# Exploring a nanobody interface with a Helicobacter aldolase domain

The target, a Helicobacter dihydroneopterin aldolase/epimerase domain-containing protein: MPQSYEIVLENLSTQVIIGTLPSERERAQRVRIEAYICYERDGEAFLDYAQVRESIITHLQQARYYLLEEACDGVVAMLCARFPLITKLTLTLKKPDIFQDCCVGIRKSYP

The starting nanobody: EVQLVESGGGLVQAGGSLRLSCVASGIGYRLNFMAWYRQPPGNERDWVATIYFKVTLYADSVKGRFTVSRDNAKNTLYLQMNSLEPEDTATYYCWDRALKIWGQGTLVTVSS

Computed backbone of the complex, before any changes:
Amino acid sequence: MPQSYEIVLENLSTQVIIGTLPSERERAQRVRIEAYICYERDGEAFLDYAQVRESIITHLQQARYYLLEEACDGVVAMLCARFPLITKLTLTLKKPDIFQDCCVGIRKSYP
Amino acid sequence: EVQLVESGGGLVQAGGSLRLSCVASGIGYRLNFMAWYRQPPGNERDWVATIYFKVTLYADSVKGRFTVSRDNAKNTLYLQMNSLEPEDTATYYCWDRALKIWGQGTLVTVSS
């Protein structure tokens, strides 16, 4: 019988090029990442959360997305392609440094 | 009820091009999270490309040579394959990740 588990990834931060403003295209900014990733395990197969973490960071740094919505779609697509065991996930990407009084972000659930 | 049917495979010389199509049928069905895989003779299926909304992703072995796209009005997924190499010889399958449905495949043979 398959067993369901969820990777909990909270408070991950990295510097990425993201956004549409000229300054955002030239200078990396901090992005805060939260992910909750469900997978099924049958036998000895498992989802390595260290590889998941590194894949997210590397993808965001390489892709240089314009919109947080696009970044969410891209990370979802990349994770699902690289890690077939994933059955569903919720991803939040935030730009914590663009406003003095709030932290804004985009959340996406797959499916 | 949902079926995926690939076409466009065939024999082609190295350096040539092919365009594969995957036509989806089913009431109310729309393409969403789609991928192309390929199975070389005697080997396992390997991931080739993924399309999800405006995001496209490619395996390193095909990046720069293959382009995945779709026409939502025709419920058709495409794979444009350029600069084909003998190592691209495989049966190519389209895949709907959400429904976990495969097409029946189309054979591509690249001769040297």

The site combines a target helix (Asp73 to Ala81), the loop after it (including Ile86) and a strand carrying Lys108 and Tyr110. The nanobody's binding loops, CDR1 to CDR3, meet it with help from framework Trp47. Numbering is sequential along each chain, without an antibody scheme.

All structures and outcomes here are computed predictions that no experiment has checked. Each candidate is built on, and compared with, the current lead, initially the starting nanobody.

## Candidate 1: Phe33Trp, Leu57Gln, Arg97Gly

The nanobody gets tryptophan in place of Phe33, glutamine in place of Leu57 and glycine in place of Arg97. Phe33 (CDR1) rests against target Val76, Ala77, Cys80 and Tyr110, and Leu57 (CDR2) against Ala77 and Met78. Arg97 (CDR3) hydrogen-bonds to the target backbone at Cys80 and Ile86.

The combination is predicted to be severely damaging, and no reliable complex emerges. Crowding, added polarity or lost hydrogen bonds could each be responsible.

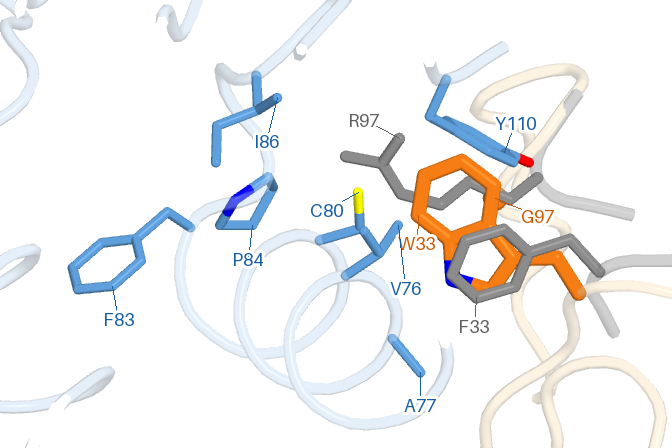
Phe33Trp and Arg97Gly near target Cys80, Ile86 and Tyr110, with old side chains gray, new ones orange and target residues blue. Here and below, any dashes link polar atoms that lie close in one sampled model; the text goes by what most predictions agree on, which may be fewer bonds.

## Candidate 2: Ala98Asn

Next is asparagine in place of Ala98, a CDR3 residue that only grazes target Tyr110.

This is predicted to be advantageous and becomes the current lead. The new amide hydrogen-bonds to Tyr110, which a methyl group cannot do, apparently outweighing the loss of Arg97's bond to target Cys80.

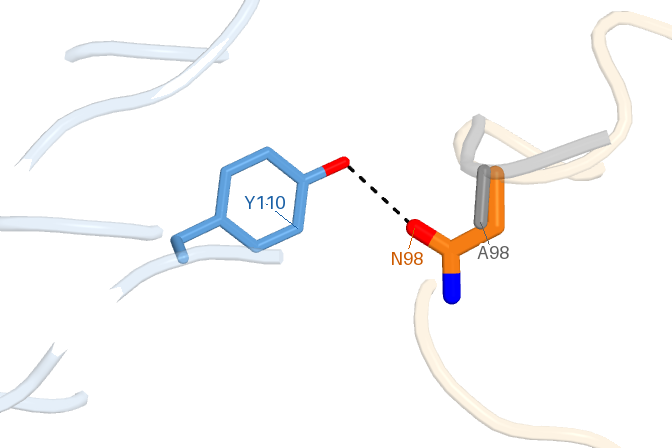
Ala98Asn beside target Tyr110.

## Candidate 3: Tyr52Ala, Phe53Leu, Val55Thr, Asn98Gly

This candidate puts alanine in place of Tyr52, leucine in place of Phe53, threonine in place of Val55 and glycine in place of Asn98. In CDR2, Tyr52 contacts target Asp73, Val76 and Ala77 and hydrogen-bonds to Lys108, Phe53 touches Asp73, and Val55 touches Asp73 and Gly74. Asn98 bonds to target Tyr110.

Heavy damage is predicted, with no trustworthy placement. Removing the hydrogen-bonding side chains at 52 and 98 is a plausible cause.

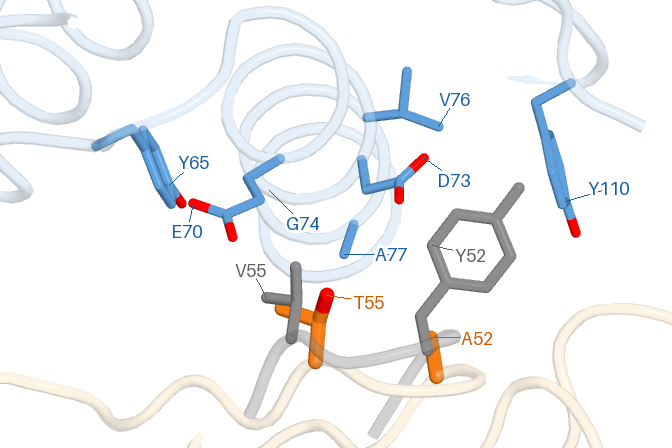
Tyr52Ala and Val55Thr near target Asp73, Gly74, Val76 and Ala77.

## Candidate 4: Phe53Leu

Here leucine in place of Phe53, which leans on target Asp73, comes alone.

The substitution is predicted to be advantageous and is kept. Leucine still touches Asp73, while Tyr52 loses that contact. Val55 reaches target Ala77, and Arg97 gains bonds to the Cys80 and Phe83 backbone. The smaller side chain may let the nanobody settle better.

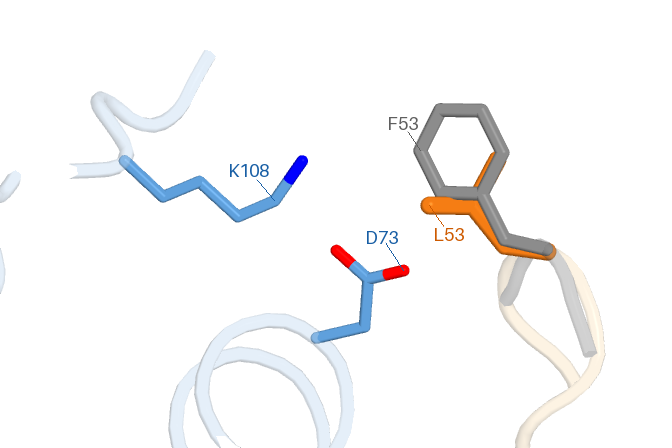
Phe53Leu near target Asp73 and Lys108.

## Candidate 5: Tyr52Trp, Val55Thr, Arg97Lys

Now we have tryptophan in place of Tyr52, threonine in place of Val55 and lysine in place of Arg97. Tyr52 bonds to target Lys108, and Val55 lies along the helix. Arg97 bonds to target Tyr110 and the backbone of Cys80, Phe83, Pro84 and Ile86.

Together they are predicted to be damaging. Trp52 touches Lys108 without hydrogen-bonding, Thr55 only brushes the helix, and Lys97 keeps just the Ile86 bond. Losing tyrosine's hydroxyl and arginine's branched donor group probably matters.

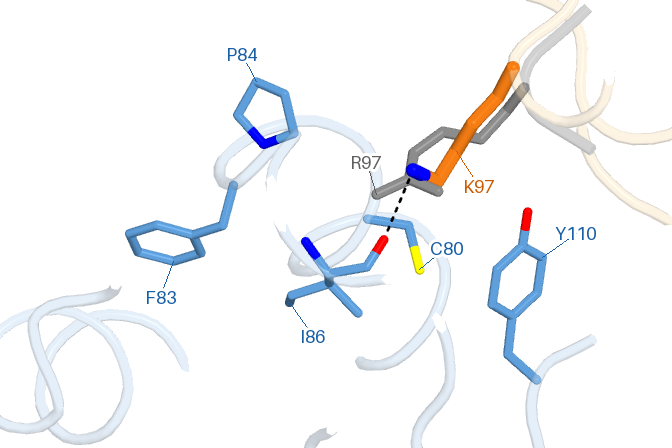
Arg97Lys near target Cys80, Phe83, Pro84, Ile86 and Tyr110.

## Candidate 6: Val55Thr

Threonine in place of Val55 is tested singly. The valine contacts target Asp73, Gly74 and Ala77.

It is predicted to be tolerated, and the current lead stays. Threonine retains only Gly74, and Arg97 loses its bond to target Pro84, suggesting these contacts contribute little.

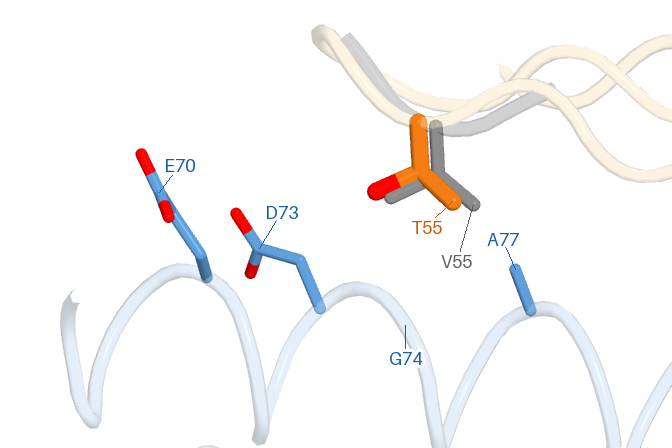
Val55Thr near target Asp73, Gly74 and Ala77.

## Candidate 7: Thr50Ile

CDR2 receives isoleucine in place of Thr50, which just skims target Ala81.

The prediction is that this is damaging. Isoleucine makes fuller contact with Ala81, so contacts alone don't explain the result. Space may be tight.

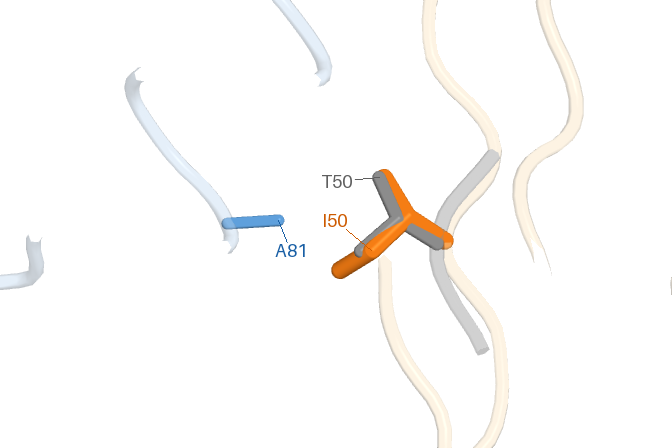
Thr50Ile beside target Ala81.

## Candidate 8: Thr50Gln

Glutamine in place of Thr50 changes the same glancing contact with target Ala81.

This is predicted to be very damaging, leaving no dependable complex. Both a hydrophobic and a polar enlargement do worse than threonine, which points to limited room.

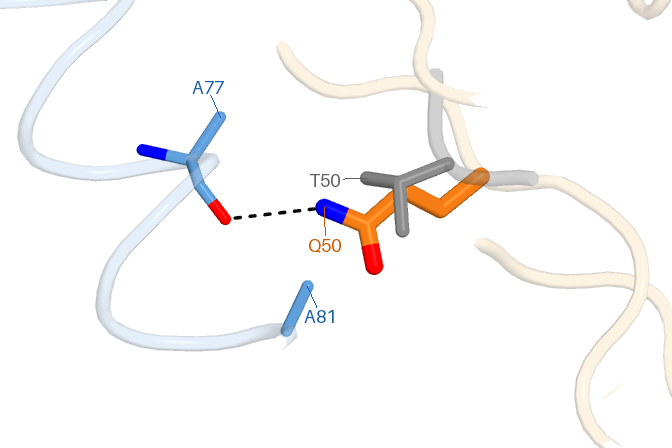
Thr50Gln near target Ala77 and Ala81.

## Candidate 9: Val55Thr, Arg97Tyr, Lys100Arg

The substitutions are threonine in place of Val55, tyrosine in place of Arg97 and arginine in place of Lys100. Val55 touches the target helix, Arg97 bonds to the following loop, and Lys100 (CDR3) has no lasting contact.

The set is predicted to be advantageous, and all three carry forward. Tyr97 lies against target Cys80 and Ala81 and makes a backbone hydrogen bond to Tyr110, while Asn98 loses its own bond there. Arg100 takes over bonding to the target's Ile86 backbone. Since Thr55 alone was neutral, the benefit probably comes from this new division of labor in CDR3.

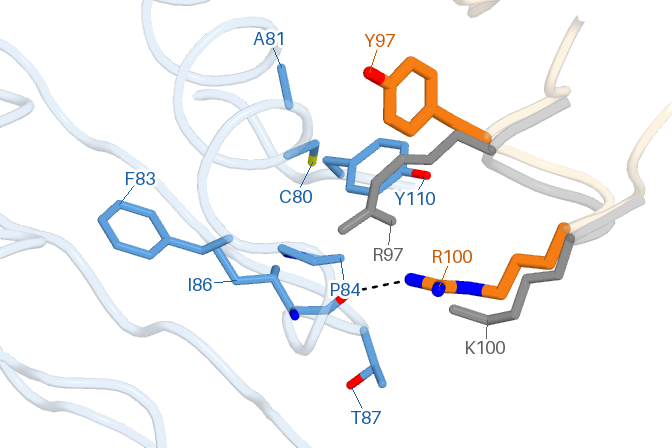
Arg97Tyr and Lys100Arg near target Cys80, Ala81, Ile86 and Tyr110.

## Candidate 10: Phe33Val

This one has valine in place of Phe33, whose ring now meets target Ala77, Cys80 and Tyr110.

A damaging effect is predicted. Valine keeps Cys80 and Tyr110 but misses Ala77, possibly leaving a gap. The backbone bond to Tyr110 shifts from Tyr97 to Asn98, which also touches target Pro111.

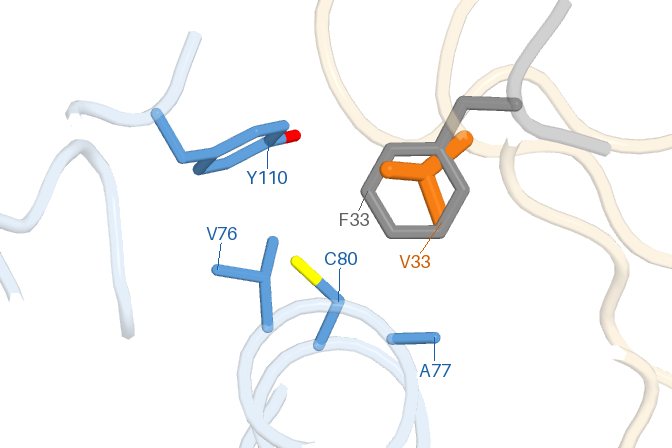
Phe33Val near target Ala77, Cys80 and Tyr110.

## Candidate 11: Phe33Tyr, Leu57Phe, Tyr97Ala, Arg100Gly

We try tyrosine in place of Phe33, phenylalanine in place of Leu57, alanine in place of Tyr97 and glycine in place of Arg100. The first three originals cover the target helix from Ala77 to Ala81, and Arg100 bonds to target Ile86.

The result is predicted to be strongly damaging, with no credible arrangement. Adding bulk against the helix while stripping CDR3 could hurt in both places.

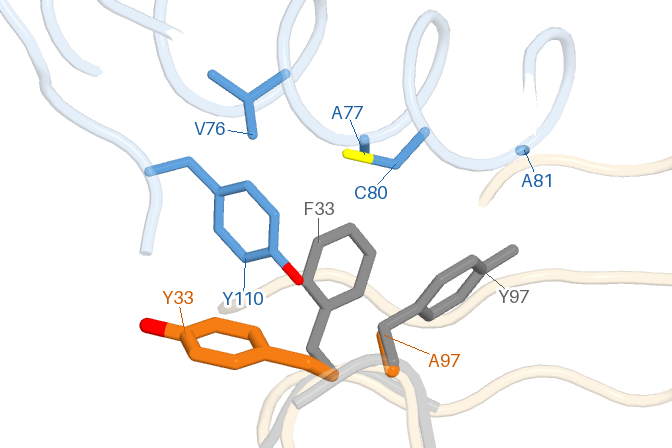
Phe33Tyr and Tyr97Ala laid onto the earlier design's pose, near target Ala77, Cys80, Ala81 and Tyr110.

## Candidate 12: Tyr52Thr

The only change is threonine in place of Tyr52, which contacts target Asp73, Val76 and Ala77 and bonds to Lys108.

Even alone, it is predicted to be severely damaging, and the nanobody cannot be placed reliably. Threonine is probably too short to cover the helix and reach Lys108.

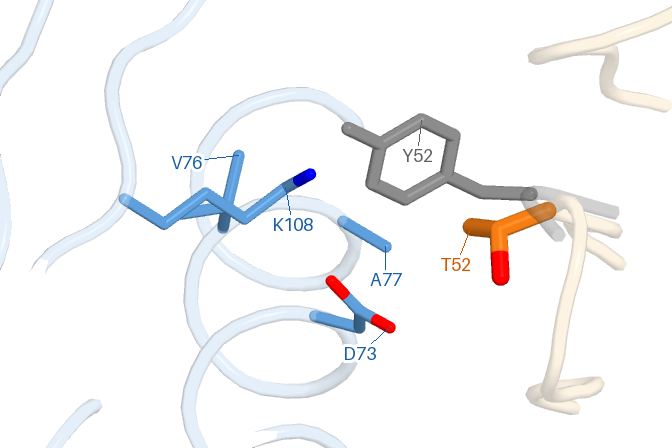
Tyr52Thr near target Asp73, Val76, Ala77 and Lys108.

## Candidate 13: Thr56Leu

Leucine in place of Thr56 alters a CDR2 position with no persistent target contact.

It is predicted to be tolerated and is not adopted. Leucine also stays clear of the target, which likely explains the indifference, although Asn98 regains its bond to target Tyr110.

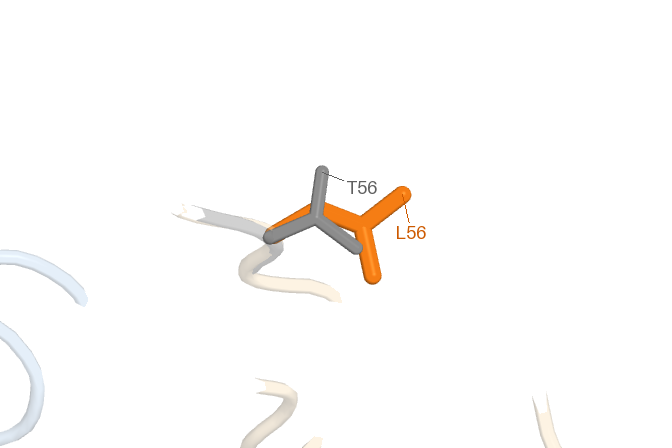
Thr56Leu, with no target residue close enough to draw.

## Candidate 14: Gly28Thr, Leu31Asn, Phe33Val, Tyr97His

This candidate combines threonine in place of Gly28, asparagine in place of Leu31, valine in place of Phe33 and histidine in place of Tyr97. Gly28 and Leu31 (CDR1) make no regular target contact. Phe33 and Tyr97 both engage target Cys80 and Tyr110.

The group is predicted to be advantageous and becomes the current lead. His97 contacts target Cys80, Pro84 and Tyr110 and bonds to the Ile86 backbone. Asn98 touches and bonds to Tyr110, Leu53 leaves target Asp73, and Thr28 and Asn31 remain off the interface.

Val33 was damaging alone, so its effect seems to depend on context. Histidine, offering both a ring and a hydrogen-bond donor, may compensate, but its contribution is not isolated.

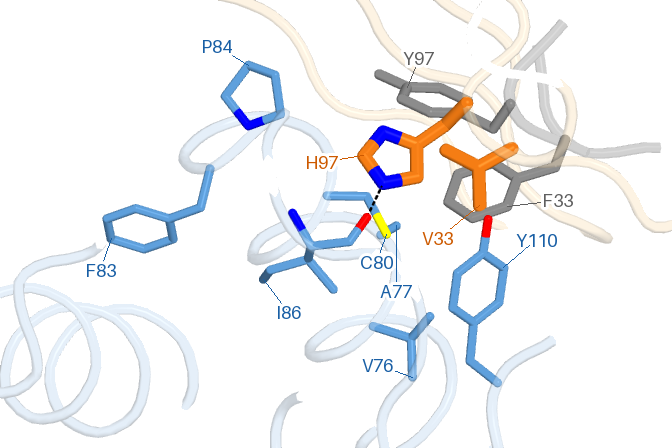
Tyr97His and Phe33Val near target Cys80, Pro84, Ile86 and Tyr110.

## Candidate 15: Lys54Arg

CDR2 takes arginine in place of Lys54, which has no stable contact with the target.

This is predicted to be tolerated, leaving the current lead unchanged. Arginine keeps the charge and likewise finds no partner.

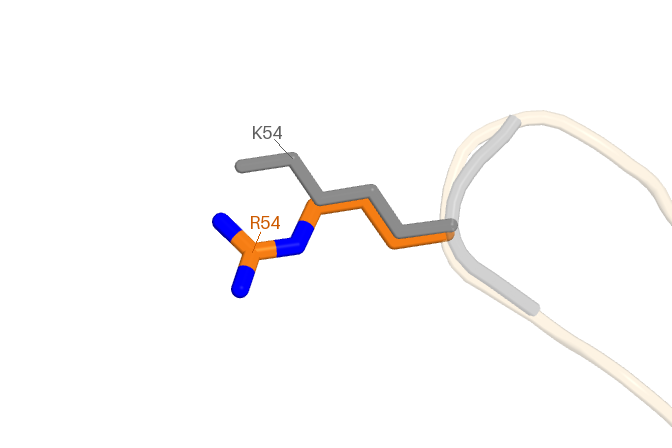
Lys54Arg, with no target residue near enough to show.

## Candidate 16: Val33Trp, Tyr52His, Leu57Tyr

Here come tryptophan in place of Val33, histidine in place of Tyr52 and tyrosine in place of Leu57. Val33 meets target Cys80 and Tyr110, Tyr52 bonds to Lys108, and Leu57 contacts His59, Ala77 and Met78.

The trio is predicted to be highly damaging and yields no convincing complex. The larger rings may crowd the helix, while histidine may fall short of Lys108.

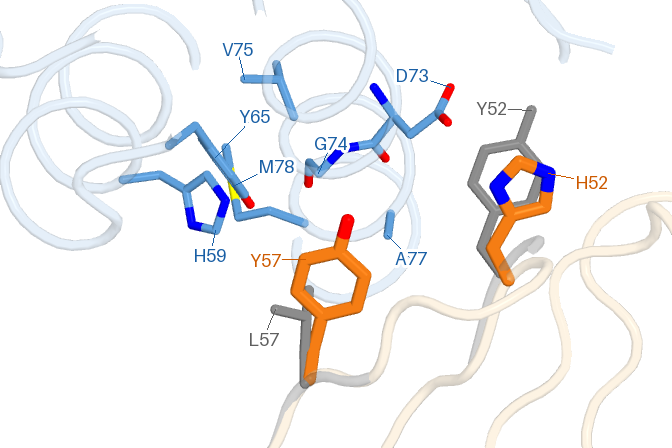
Tyr52His and Leu57Tyr laid onto the earlier design's pose, near target His59, Asp73, Ala77 and Met78.

## Candidate 17: Tyr52Met, Leu57Thr, Arg100Phe

The nanobody carries methionine in place of Tyr52, threonine in place of Leu57 and phenylalanine in place of Arg100. Tyr52 and Leu57 cover the target helix, and Arg100 bonds to the target's Pro84 and Ile86 backbone.

Major damage is predicted, and placement is again uncertain. Neither methionine nor phenylalanine can replace the lost hydrogen bonds, and threonine offers less hydrophobic surface, so any could contribute.

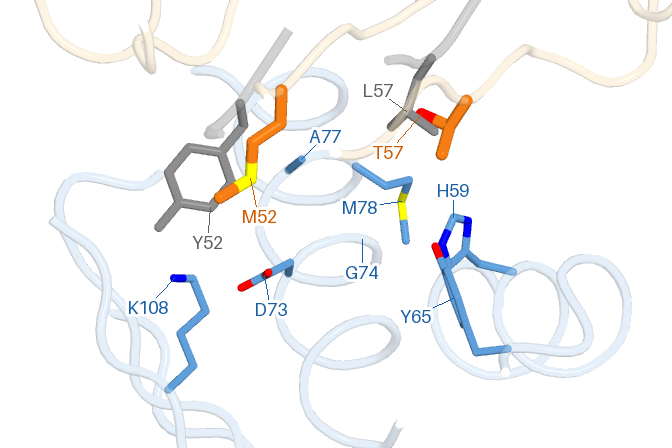
Tyr52Met and Leu57Thr near target His59, Asp73, Ala77, Met78 and Lys108.

## The resulting design and what this target wants

The best design overall is candidate 14: EVQLVESGGGLVQAGGSLRLSCVASGITYRNNVMAWYRQPPGNERDWVATIYLKTTLYADSVKGRFTVSRDNAKNTLYLQMNSLEPEDTATYYCWDHNLRIWGQGTLVTVSS

It carries Thr28, Asn31, Val33, Leu53, Thr55, His97, Asn98 and Arg100, and is predicted to be far better than the start, with a confidently modelled interface.

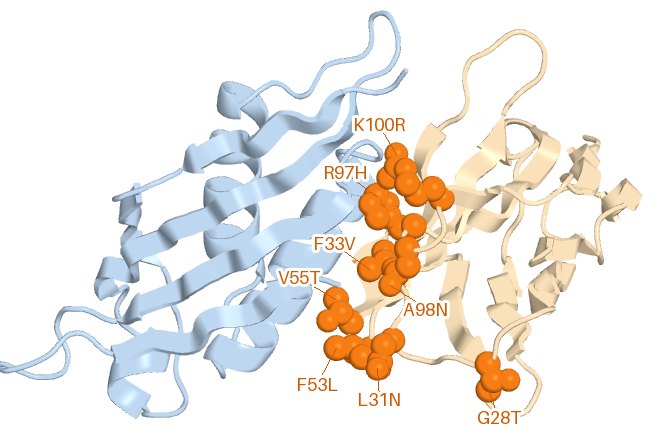
The final complex, with the target pale blue, the nanobody pale orange and side chains that differ from the start as orange spheres.

Against the target helix, the predictions favor tyrosine at nanobody position 52, whose ring covers Val76 and Ala77 while its hydroxyl can reach Lys108. They also support keeping hydrophobic Leu57 beside target Met78, though it was only ever changed in combinations. Framework Trp47 and Tyr37, never varied, meet target Ala81 through packing and a backbone hydrogen bond, respectively.

In CDR3, the predictions favor hydrogen-bond donors: His97 and Arg100 for the target backbone around Pro84 and Ile86, and Asn98 for target Tyr110. Position 33 appears to suit a hydrophobic side chain against target Cys80 and Tyr110, sized together with its neighbors. Leucine is preferred to phenylalanine at 53, while 54, 55 and 56 accept the substitutions tried.

The predictions argue against enlarging Thr50, replacing Tyr52, or combining bulkier rings at 33 and 57 with the loss of hydrogen-bonding side chains.